Biochemist: A lysine stands out on one strand of this site, with an asparagine and a tyrosine following it. The target is a putative snRNP Sm-like protein from the TACK group, and the binder is an antibody Fv.

The target sequence: MSEPATQQLMDSSFGKTVLLVLKGGKTIRGLLKNYDIYLNVVLENAEEVSQDGKSRDLGTIVVRGDNIVIVSPVAQG

The starting Fv: VH: QVQLVQSGSELKKPGASVRISCKASGYTFTDHETNWVRQAPGQGLEWMGWIFALLDRTTYAQAFTGRFVFSLDTSVNTAYLQINSLEAGDTAVYYCARDLPGHPGALGYWGQGTLVTVSS VL: QSALTQPPSASGSPGQSVTISCTGTSSNIGRYDYVSWYQQHPGSAPKLIIYEVSKRPSGVPDRFSGSKSGNTASLTVSGLQAEDEADYYCSSLAPGQTLVFGGGTKLTVL

Folding the sequences together gives this model.
């Protein structure tokens, strides 16, 4: 179960692009399409963003909640 | 060429059950929620909930927690709505719908609707 | 349940503009920029005409426009035409990954 503040952030981020930092330091960006109470998330149009400036398209993916260290909303233009 | 094709109209007596199907094509069925929307004769749209294969999640609007059951058969890309213990007030057109890609809650694709009539 | 309030009817003459309001709360329209509008002609499924407050799907004329301020969203239909006579529904995201609809507005073109 996620903490109440984490649930509020996820709810306010629903349908928006988020940045996830995973265990091990990987950074994934995508539209927060769905999530559950364990913070398993589905990202749409997801991409892995590497330190060398390259990105890799991942499409629609599931990220397990136990691998997520940081969830950050990305500003919309 | 996203399509949602629903099963035909149903005439049922109170107390019976009905199962409406919604066959999807033109997209990866498991990647998208299937929404159900009810419209009683002469009335507005009511969101009933959605079902989602990828996270094995089902969400019902509060008014529809009970006699209404969503299910999927992903082998034939079909969503189902089952209504148990039918009442006269269940008479309505039932729609399945899917959101636009990247826009949760924007229901861009709709089935043609299934009329369920409950009368004695 | 109608969690969003719309006027039950609206009318205008051909060529005029009509605005239909959709009032929710700080928990739905006021919280999310995920307001949609649907047009429904008799006997047909609803058709999405506005999403994300103000965006139009491909094929929807630019005389349909949307906006919101605070807890109230608005649909404006300009250059009113006979085929615009229909029922119009708003919807919004709501907490818990849910949707709510307005009660609908019957638009009559006089």
């Amino acid at each position: 179960m996620s903490e109440p503040a984490t649930q509020q952030l996820m709810d306010s981020s629903f349908g928006k692009t988020v940045l996830l930092v995973l265990k091990g330091g990987k950074t994934i960006r995508g539209l927060l399409k769905n999530y559950d109470i364990y913070l398993n998330v589905v990202l749409e149009n997801a991409e892995e963003v590497s330190q060398d400036g390259k990105s890799r398209d991942l499409g629609t993916i599931v990220v397990r909640g136990d691998n997520i260290v940081i969830v950050s909303p990305v500003a919309q233009g | 060429q996203v399509q949602l094709v629903q099963s035909g109209s149903e005439l049922k007596k109170p107390g019976a059950s009905v199962r409406i199907s919604c066959k999807a094509s033109g997209y990866t069925f498991t990647d998208h929620e299937t929404n159900w929307v009810r419209q009683a004769p002469g009335q507005g749209l009511e969101w009933m909930g959605w079902i989602f294969a990828l996270l094995d999640r089902t969400t019902y609007a509060q008014a529809f927690t009970g006699r209404f059951v969503f299910s999927l058969d992903t082998s034939v890309n079909t969503a189902y709505l089952q209504i148990n213990s039918l009442e006269a007030g269940d008479t309505a057109v039932y729609y399945c719908a899917r959101d636009l890609p990247g826009h949760p809650g924007a229901l861009g694709y709709w089935g043609q609707g299934t009329l369920v009539t409950v009368s004695s | 349940q109608s969690a969003l309030t719309q006027p039950p009817s609206a009318s205008g003459s051909p060529g005029q503009s009509v605005t239909i309001s959709c009032t929710g709360t700080s928990s739905n329209i006021g919280r999310y920029d995920y307001v949609s509008w649907y047009q429904q002609h008799p006997g047909s499924a609803p058709k999405l005409i506005i999403y994300e407050v103000s965006k139009r799907p491909s094929g929807v004329p630019d005389r349909f426009s949307g906006s919101k301020s605070g807890n109230t969203a608005s649909l404006t239909v300009s250059g009113l035409q006979a085929e615009d006579e229909a029922d119009y529904y708003c919807s919004s995201l709501a907490p818990g990954q849910t949707l709510v609809f307005g009660g609908g507005t019957k638009l009559t073109v006089l």

Where does the antibody sit?

Structural biologist: Over that lysine, target K33, with VH E33 and VH D99 forming salt bridges to it. CDR-H2 covers target N34, Y35, V42 and V62, while CDR-H3 and VL meet around target F14 and G15. Numbering is sequential along each chain. All structures are computed, and each mutation's effect is inferred from prediction rather than measured.

Biochemist: What does VH G102R with VL P95E do to complex formation?

Structural biologist: It is predicted to be strongly disfavoured, with no reliable pose. VH G102 in CDR-H3 hydrogen-bonds through its backbone to target E44, and VL P95 grazes target D11. Arginine may be too long despite its complementary charge, or glutamate may repel D11. The starting design remains the current lead.

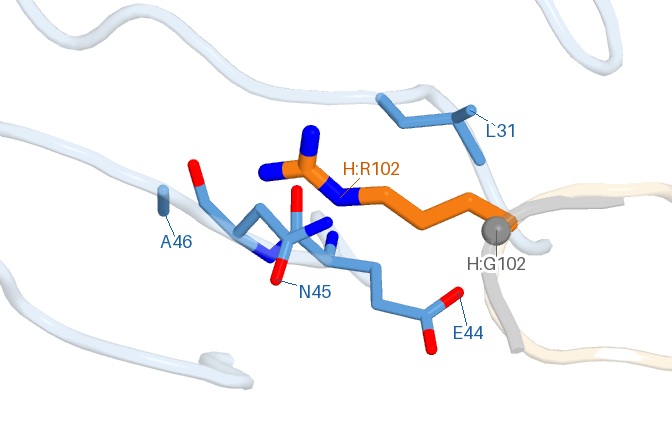
VH G102R overlaid on the earlier pose near target L31, E44 and N45, with the old side chain gray, the new one orange and target residues blue. Throughout, dashed lines are the polar contacts of just the one model drawn; the text goes by what most predictions agree on, which may be fewer bonds.

Biochemist: Does VH L55G with VH G102K leave binding intact?

Structural biologist: No, predicted binding is severely impaired, and the placement becomes uncertain. VH L55 in CDR-H2 rests against target N34, Y35 and V42, so glycine probably leaves a gap. Lysine also puts another long cation at VH 102.

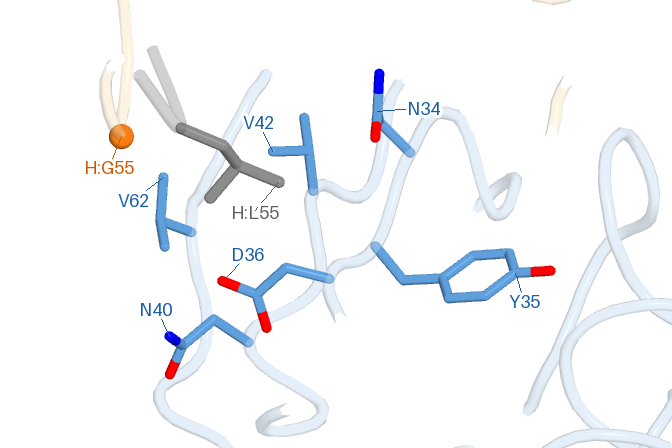
VH L55G overlaid on the earlier pose, with target N34, Y35 and V42.

Biochemist: Should I expect VH D31F with VL G96S to change binding?

Structural biologist: Yes, for the better in the prediction, and this becomes the current lead. VH F31 in CDR-H1 lies against target T60 as the aspartate does, but offers a larger nonpolar surface. In CDR-L3, a glancing contact with target D11 becomes a hydrogen bond from the backbone of VL S96. Either could be responsible.

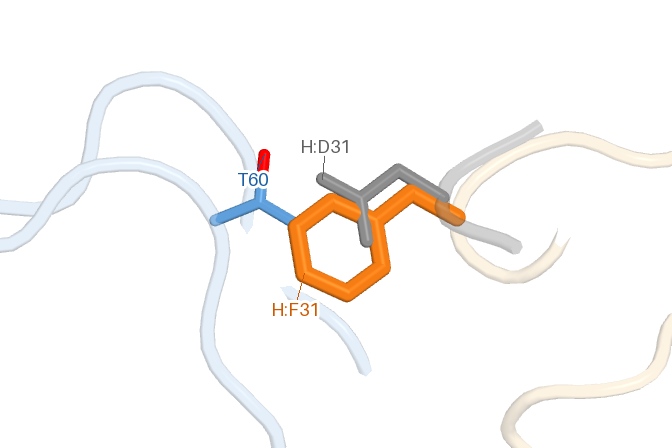
VH D31F beside target T60.

Biochemist: What is the forecast for VH D99E with VL L93Y?

Structural biologist: Complex formation is predicted to be heavily disfavoured, and no dependable pose emerges. In the current lead, VH D99 pairs with target K33 and VL L93 touches target F14. Glutamate keeps the charge, whereas tyrosine adds considerable bulk, so crowding at F14 is plausible.

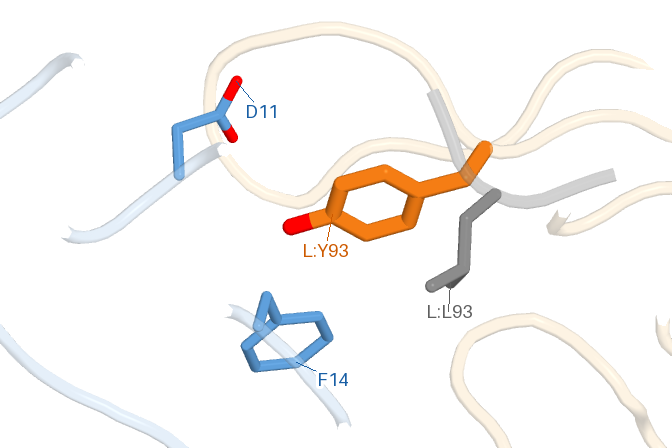
VL L93Y with target D11 and F14.

Biochemist: Does binding survive VH F31D with VH D56G?

Structural biologist: It is predicted to weaken greatly, though the contacts don't explain why. The restored aspartate still meets target T60, and VH 56 has no stable target contact either way. Losing the ring may matter, or glycine may loosen CDR-H2.

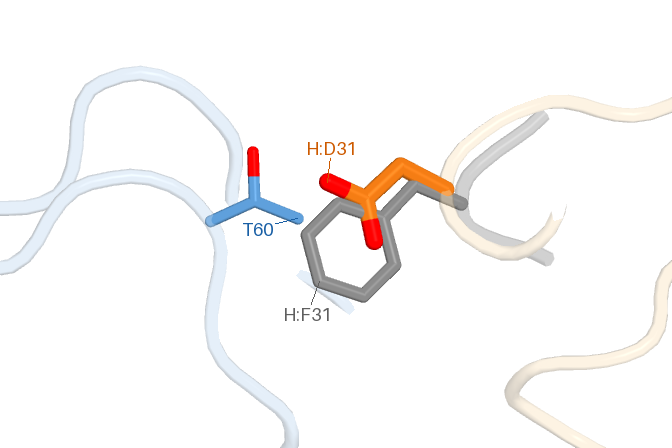
VH F31D beside target T60.

Biochemist: Would VH H32D with VH R57H alter binding or leave it alone?

Structural biologist: Expect a large change for the worse, with no trustworthy pose. VH R57 hydrogen-bonds to target N34 and the Y35 backbone while lying along Y35 and D36, and histidine probably lacks that reach. VH H32 only brushes target K33 and E44, but an aspartate there could repel E44.

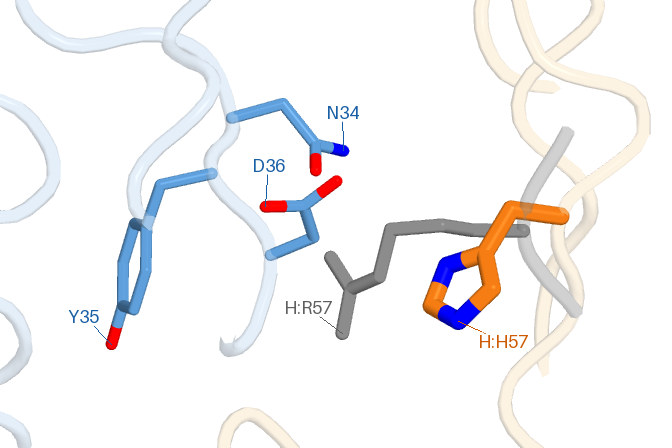
VH R57H overlaid on the earlier pose, with target N34, Y35 and D36.

Biochemist: How does the complex fare with VH E33D and VH P101D?

Structural biologist: It is predicted to be much less favourable, and its geometry is uncertain. VH E33 bridges to target K33 and hydrogen-bonds to target N34, which the shorter aspartate may not manage. Replacing VH P101 also relaxes CDR-H3 and brings an acid near target E44, which the proline just touches.

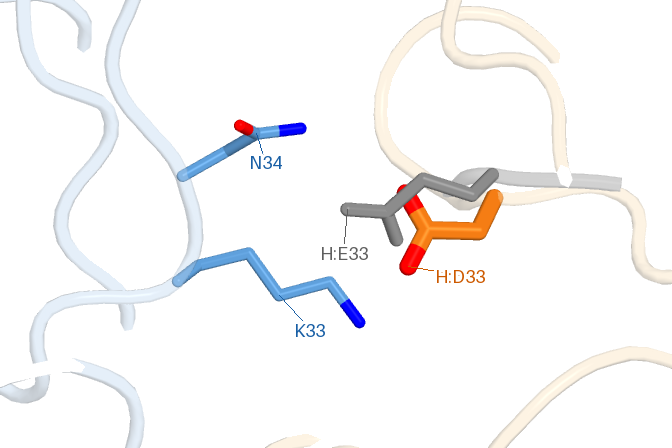
VH E33D with target K33 and N34.

Biochemist: Is binding preserved with VH L55I and VL Y32F?

Structural biologist: No, it falls sharply in the prediction, leaving no convincing pose. In the current lead, VH L55 fits against target N34, Y35, N40 and V42, and isoleucine's earlier branch may fit poorly. Phenylalanine removes the hydroxyl that VL Y32 in CDR-L1 can offer in its hydrogen bond to target D11.

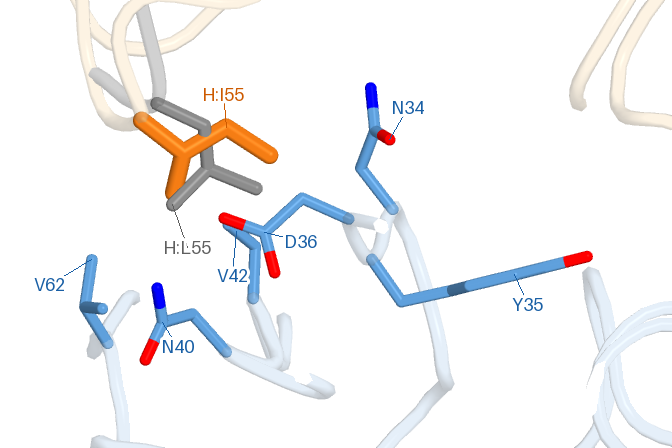
VH L55I with target N34, Y35, N40 and V42.

Biochemist: Should I expect any change from VH L54N with VL Y34E?

Structural biologist: Yes, predicted binding is far worse, and the Fv has no clear placement. VH L54 covers target V42 and V62, a nonpolar patch that would poorly repay burying an amide. VL Y34 lies against target G15 and hydrogen-bonds to its backbone. Glutamate has no ring and cannot ordinarily donate a hydrogen bond.

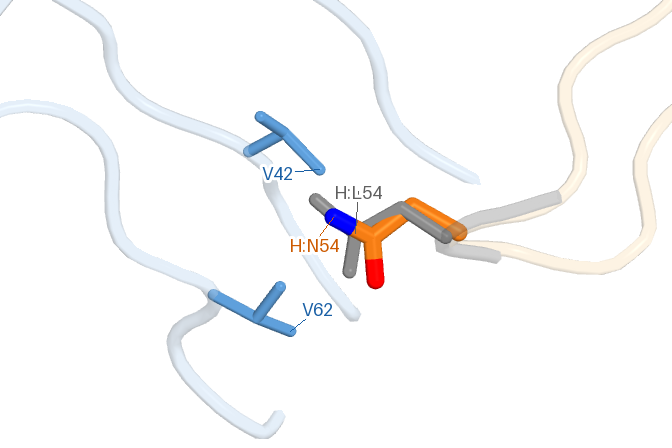
VH L54N with target V42 and V62.

Biochemist: What do you predict for VH E33N with VL Y32H?

Structural biologist: Complex formation should be strongly disfavoured, and the pose is unresolved. Asparagine is shorter than VH E33 and cannot keep its salt bridge to target K33. Histidine may fall short of target D11, which VL Y32 reaches.

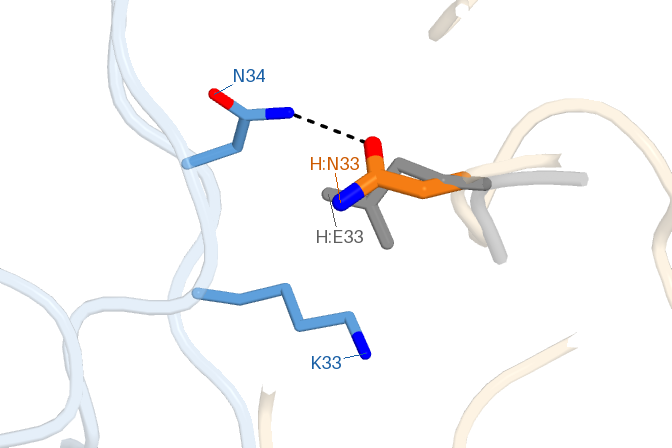
VH E33N with target K33 and N34.

Biochemist: Does VH D99E with VH P104V leave binding intact?

Structural biologist: Yes, and it improves predicted binding, so this is now the current lead. VH E99 keeps the salt bridge to target K33. Valine, like proline, touches target F14 and G15, but trades L31 for K33, perhaps resting on the lysine's hydrocarbon stem. VL Y34 gains a hydrogen bond to the F14 backbone, while VL S96 loses its bond to target D11. Since E99 is tolerated here, VL L93Y looks the likelier cause of the earlier loss.

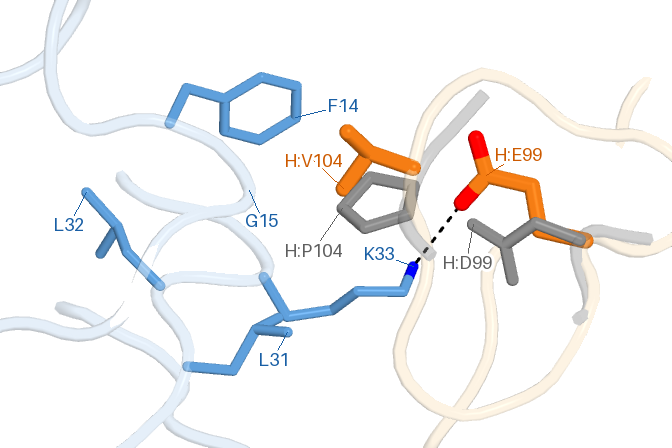
VH P104V and VH D99E with target F14, G15, L31 and K33.

Biochemist: Would VH L54Y with VH L55K shift binding?

Structural biologist: Yes, steeply downward by prediction, with no credible pose. These leucines share target V42, with VH L54 also covering V62 and VH L55 covering N34 and Y35. Tyrosine may be too large, and lysine would bring a charge onto a greasy surface.

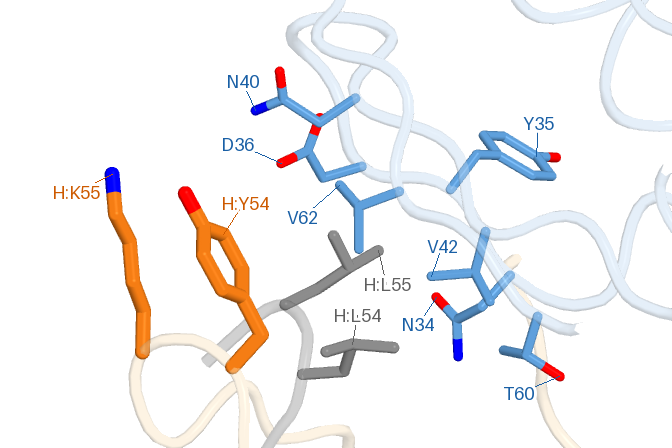
VH L54Y and VH L55K overlaid on the earlier pose, with target N34, Y35, V42 and V62.

Biochemist: How does complex formation respond to VH V104P with VL Y34L?

Structural biologist: It is predicted to be disfavoured. Proline keeps target F14 and G15 but gives up valine's contact with K33. Leucine merely grazes F14, losing the tyrosine's packing and hydrogen bonds to the F14 and G15 backbone. Both losses could contribute.

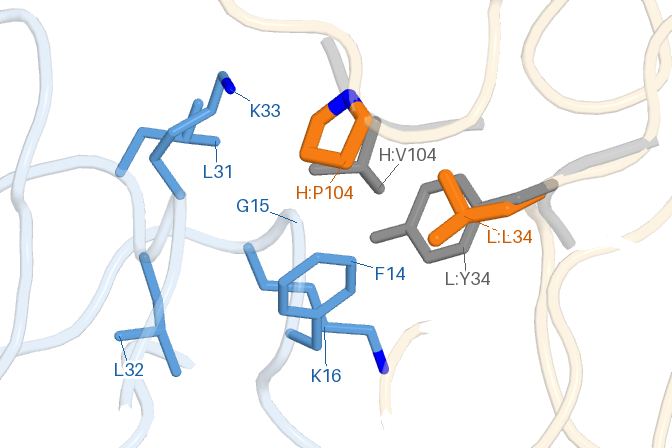
VH V104P and VL Y34L with target F14, G15 and K33.

Biochemist: Does binding hold with VH E99S and VH V104T?

Structural biologist: No, it is predicted to suffer badly, and no firm pose remains. Serine cannot replace the charge that VH E99 presents to target K33. Threonine has valine's shape but introduces a hydroxyl where VH V104 meets target F14, G15 and K33, which may be costly to bury.

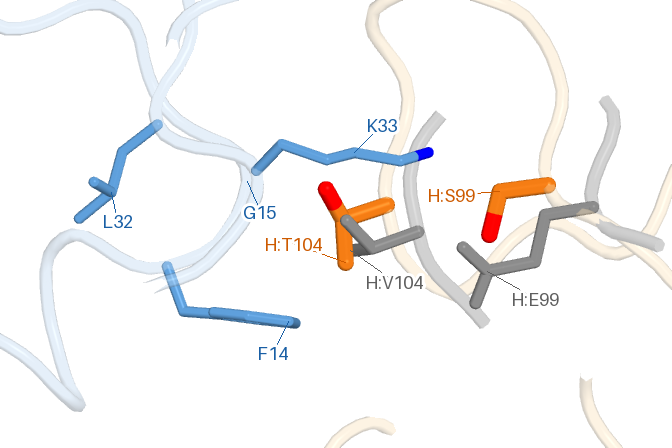
VH V104T and VH E99S with target F14, G15 and K33.

Biochemist: Should I expect VH G102N with VL Y34H to make a difference?

Structural biologist: Yes, predicted binding improves, making this the current lead. VH N102 retains the backbone hydrogen bond to target E44, so glycine is not essential there. VL H34 keeps the packing and backbone hydrogen bond at target G15, as suits a ring with a donor, but lets go of F14. Those contacts don't account for the gain.

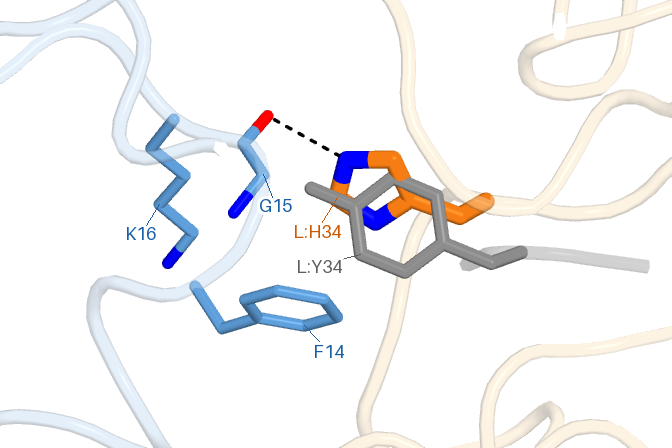
VL Y34H with target F14, G15 and K16.

Biochemist: What is the outlook for VH E33H with VH T58S?

Structural biologist: Complex formation is predicted to be essentially unaffected, so the current lead stays. Histidine gives up the salt bridge but lies against target K33, hydrogen-bonds to its backbone and keeps the bond to N34. VH F52 and the VH H103 backbone also engage K33, and VH L55 reaches target N40, which may compensate. VH 58 has no lasting target contact before or after.

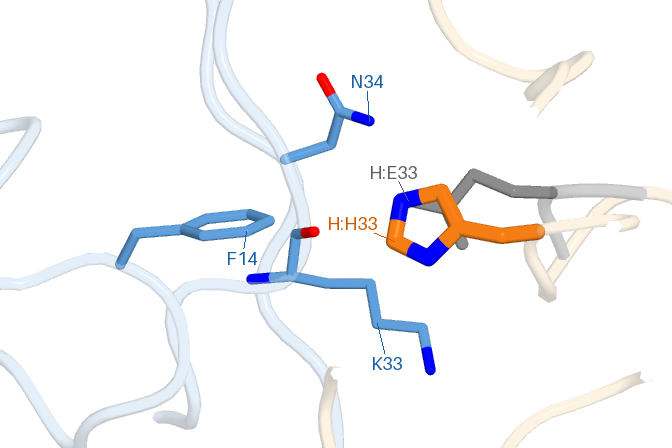
VH E33H with target F14, K33 and N34.

Biochemist: Does VH E33H with VL P57A leave binding intact?

Structural biologist: Yes, predicted binding is about the same, and neither mutation is carried forward. The same contacts replace the salt bridge to target K33, and VL 57 in CDR-L2 has no steady contact as either residue. Two similar results suggest that VH 33 can do without charge if it still reaches target K33 and N34.

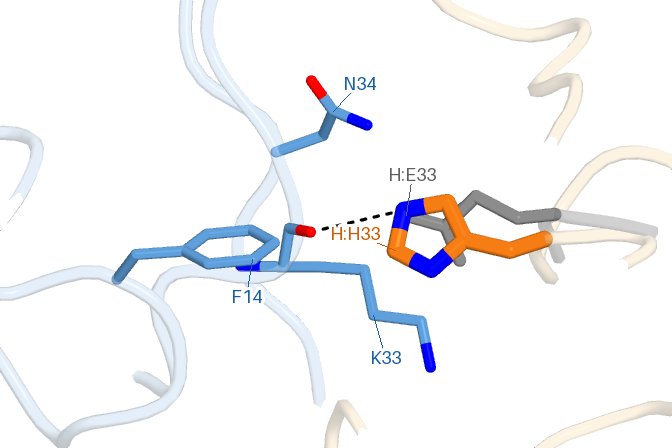
VH E33H alongside target F14, K33 and N34.

Biochemist: Would VH L55M with VH V104T change binding?

Structural biologist: Yes, greatly for the worse in the prediction. Methionine adds target D36 and N40 to leucine's contacts with N34, Y35 and V42, but VH R57 stops packing against Y35. Threonine keeps target F14 and G15 and loses K33. Methionine may disturb the arginine, or the hydroxyl may be unwelcome; a wider footprint does not ensure a better design.

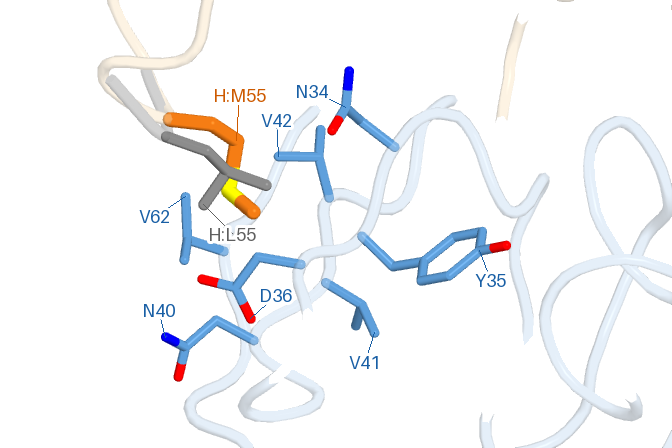
VH L55M with target N34, Y35, D36, N40 and V42.

Biochemist: Which design is best overall?

Structural biologist: The one carrying VH D31F, D99E, G102N and P104V with VL Y34H and G96S. It is predicted to bind far better than the start, with a confidently modelled interface.

Its sequence: VH: QVQLVQSGSELKKPGASVRISCKASGYTFTFHETNWVRQAPGQGLEWMGWIFALLDRTTYAQAFTGRFVFSLDTSVNTAYLQINSLEAGDTAVYYCARELPNHVGALGYWGQGTLVTVSS VL: QSALTQPPSASGSPGQSVTISCTGTSSNIGRYDHVSWYQQHPGSAPKLIIYEVSKRPSGVPDRFSGSKSGNTASLTVSGLQAEDEADYYCSSLAPSQTLVFGGGTKLTVL

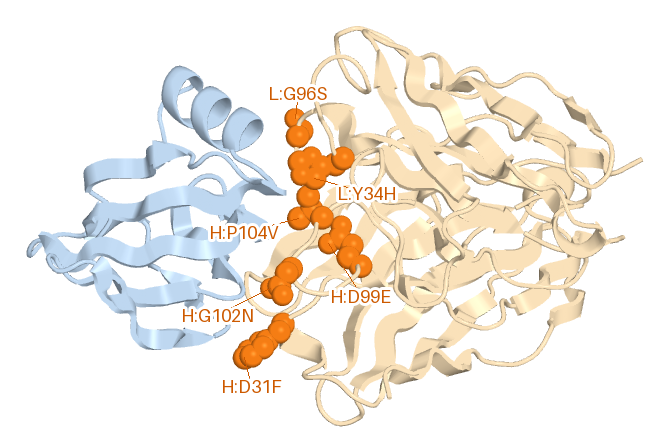
The whole final complex, with the target pale blue, the binder pale orange and side chains that differ from the start as orange spheres.

Biochemist: So what does this target want from a binder?

Structural biologist: At target K33, the predictions favour an acid at VH 99, glutamate or histidine at VH 33, and valine at VH 104. The patch around target V42 and V62 suits VH F52 and leucines at VH 54 and 55. VH R57 supplies reach and hydrogen bonds at target N34 and Y35, VH F31 covers target T60, and the VH 102 backbone meets target E44.

On the VL side, they favour a hydrogen-bonding ring at VL 34 for target G15, with VL L93 and Q97 against target F14. Target D11 takes a salt bridge from VL R31 and hydrogen bonds from VL Y32 and the VL S96 backbone.

Because the mutations come in pairs, individual blame is tentative. Still, the predictions argue against replacing the CDR-H2 leucines, VH R57 or VL Y32, shortening VH 33 to aspartate or asparagine, or removing the charge at VH 99. They also discourage long cations at VH 102, threonine at VH 104 and extra bulk at VL 93.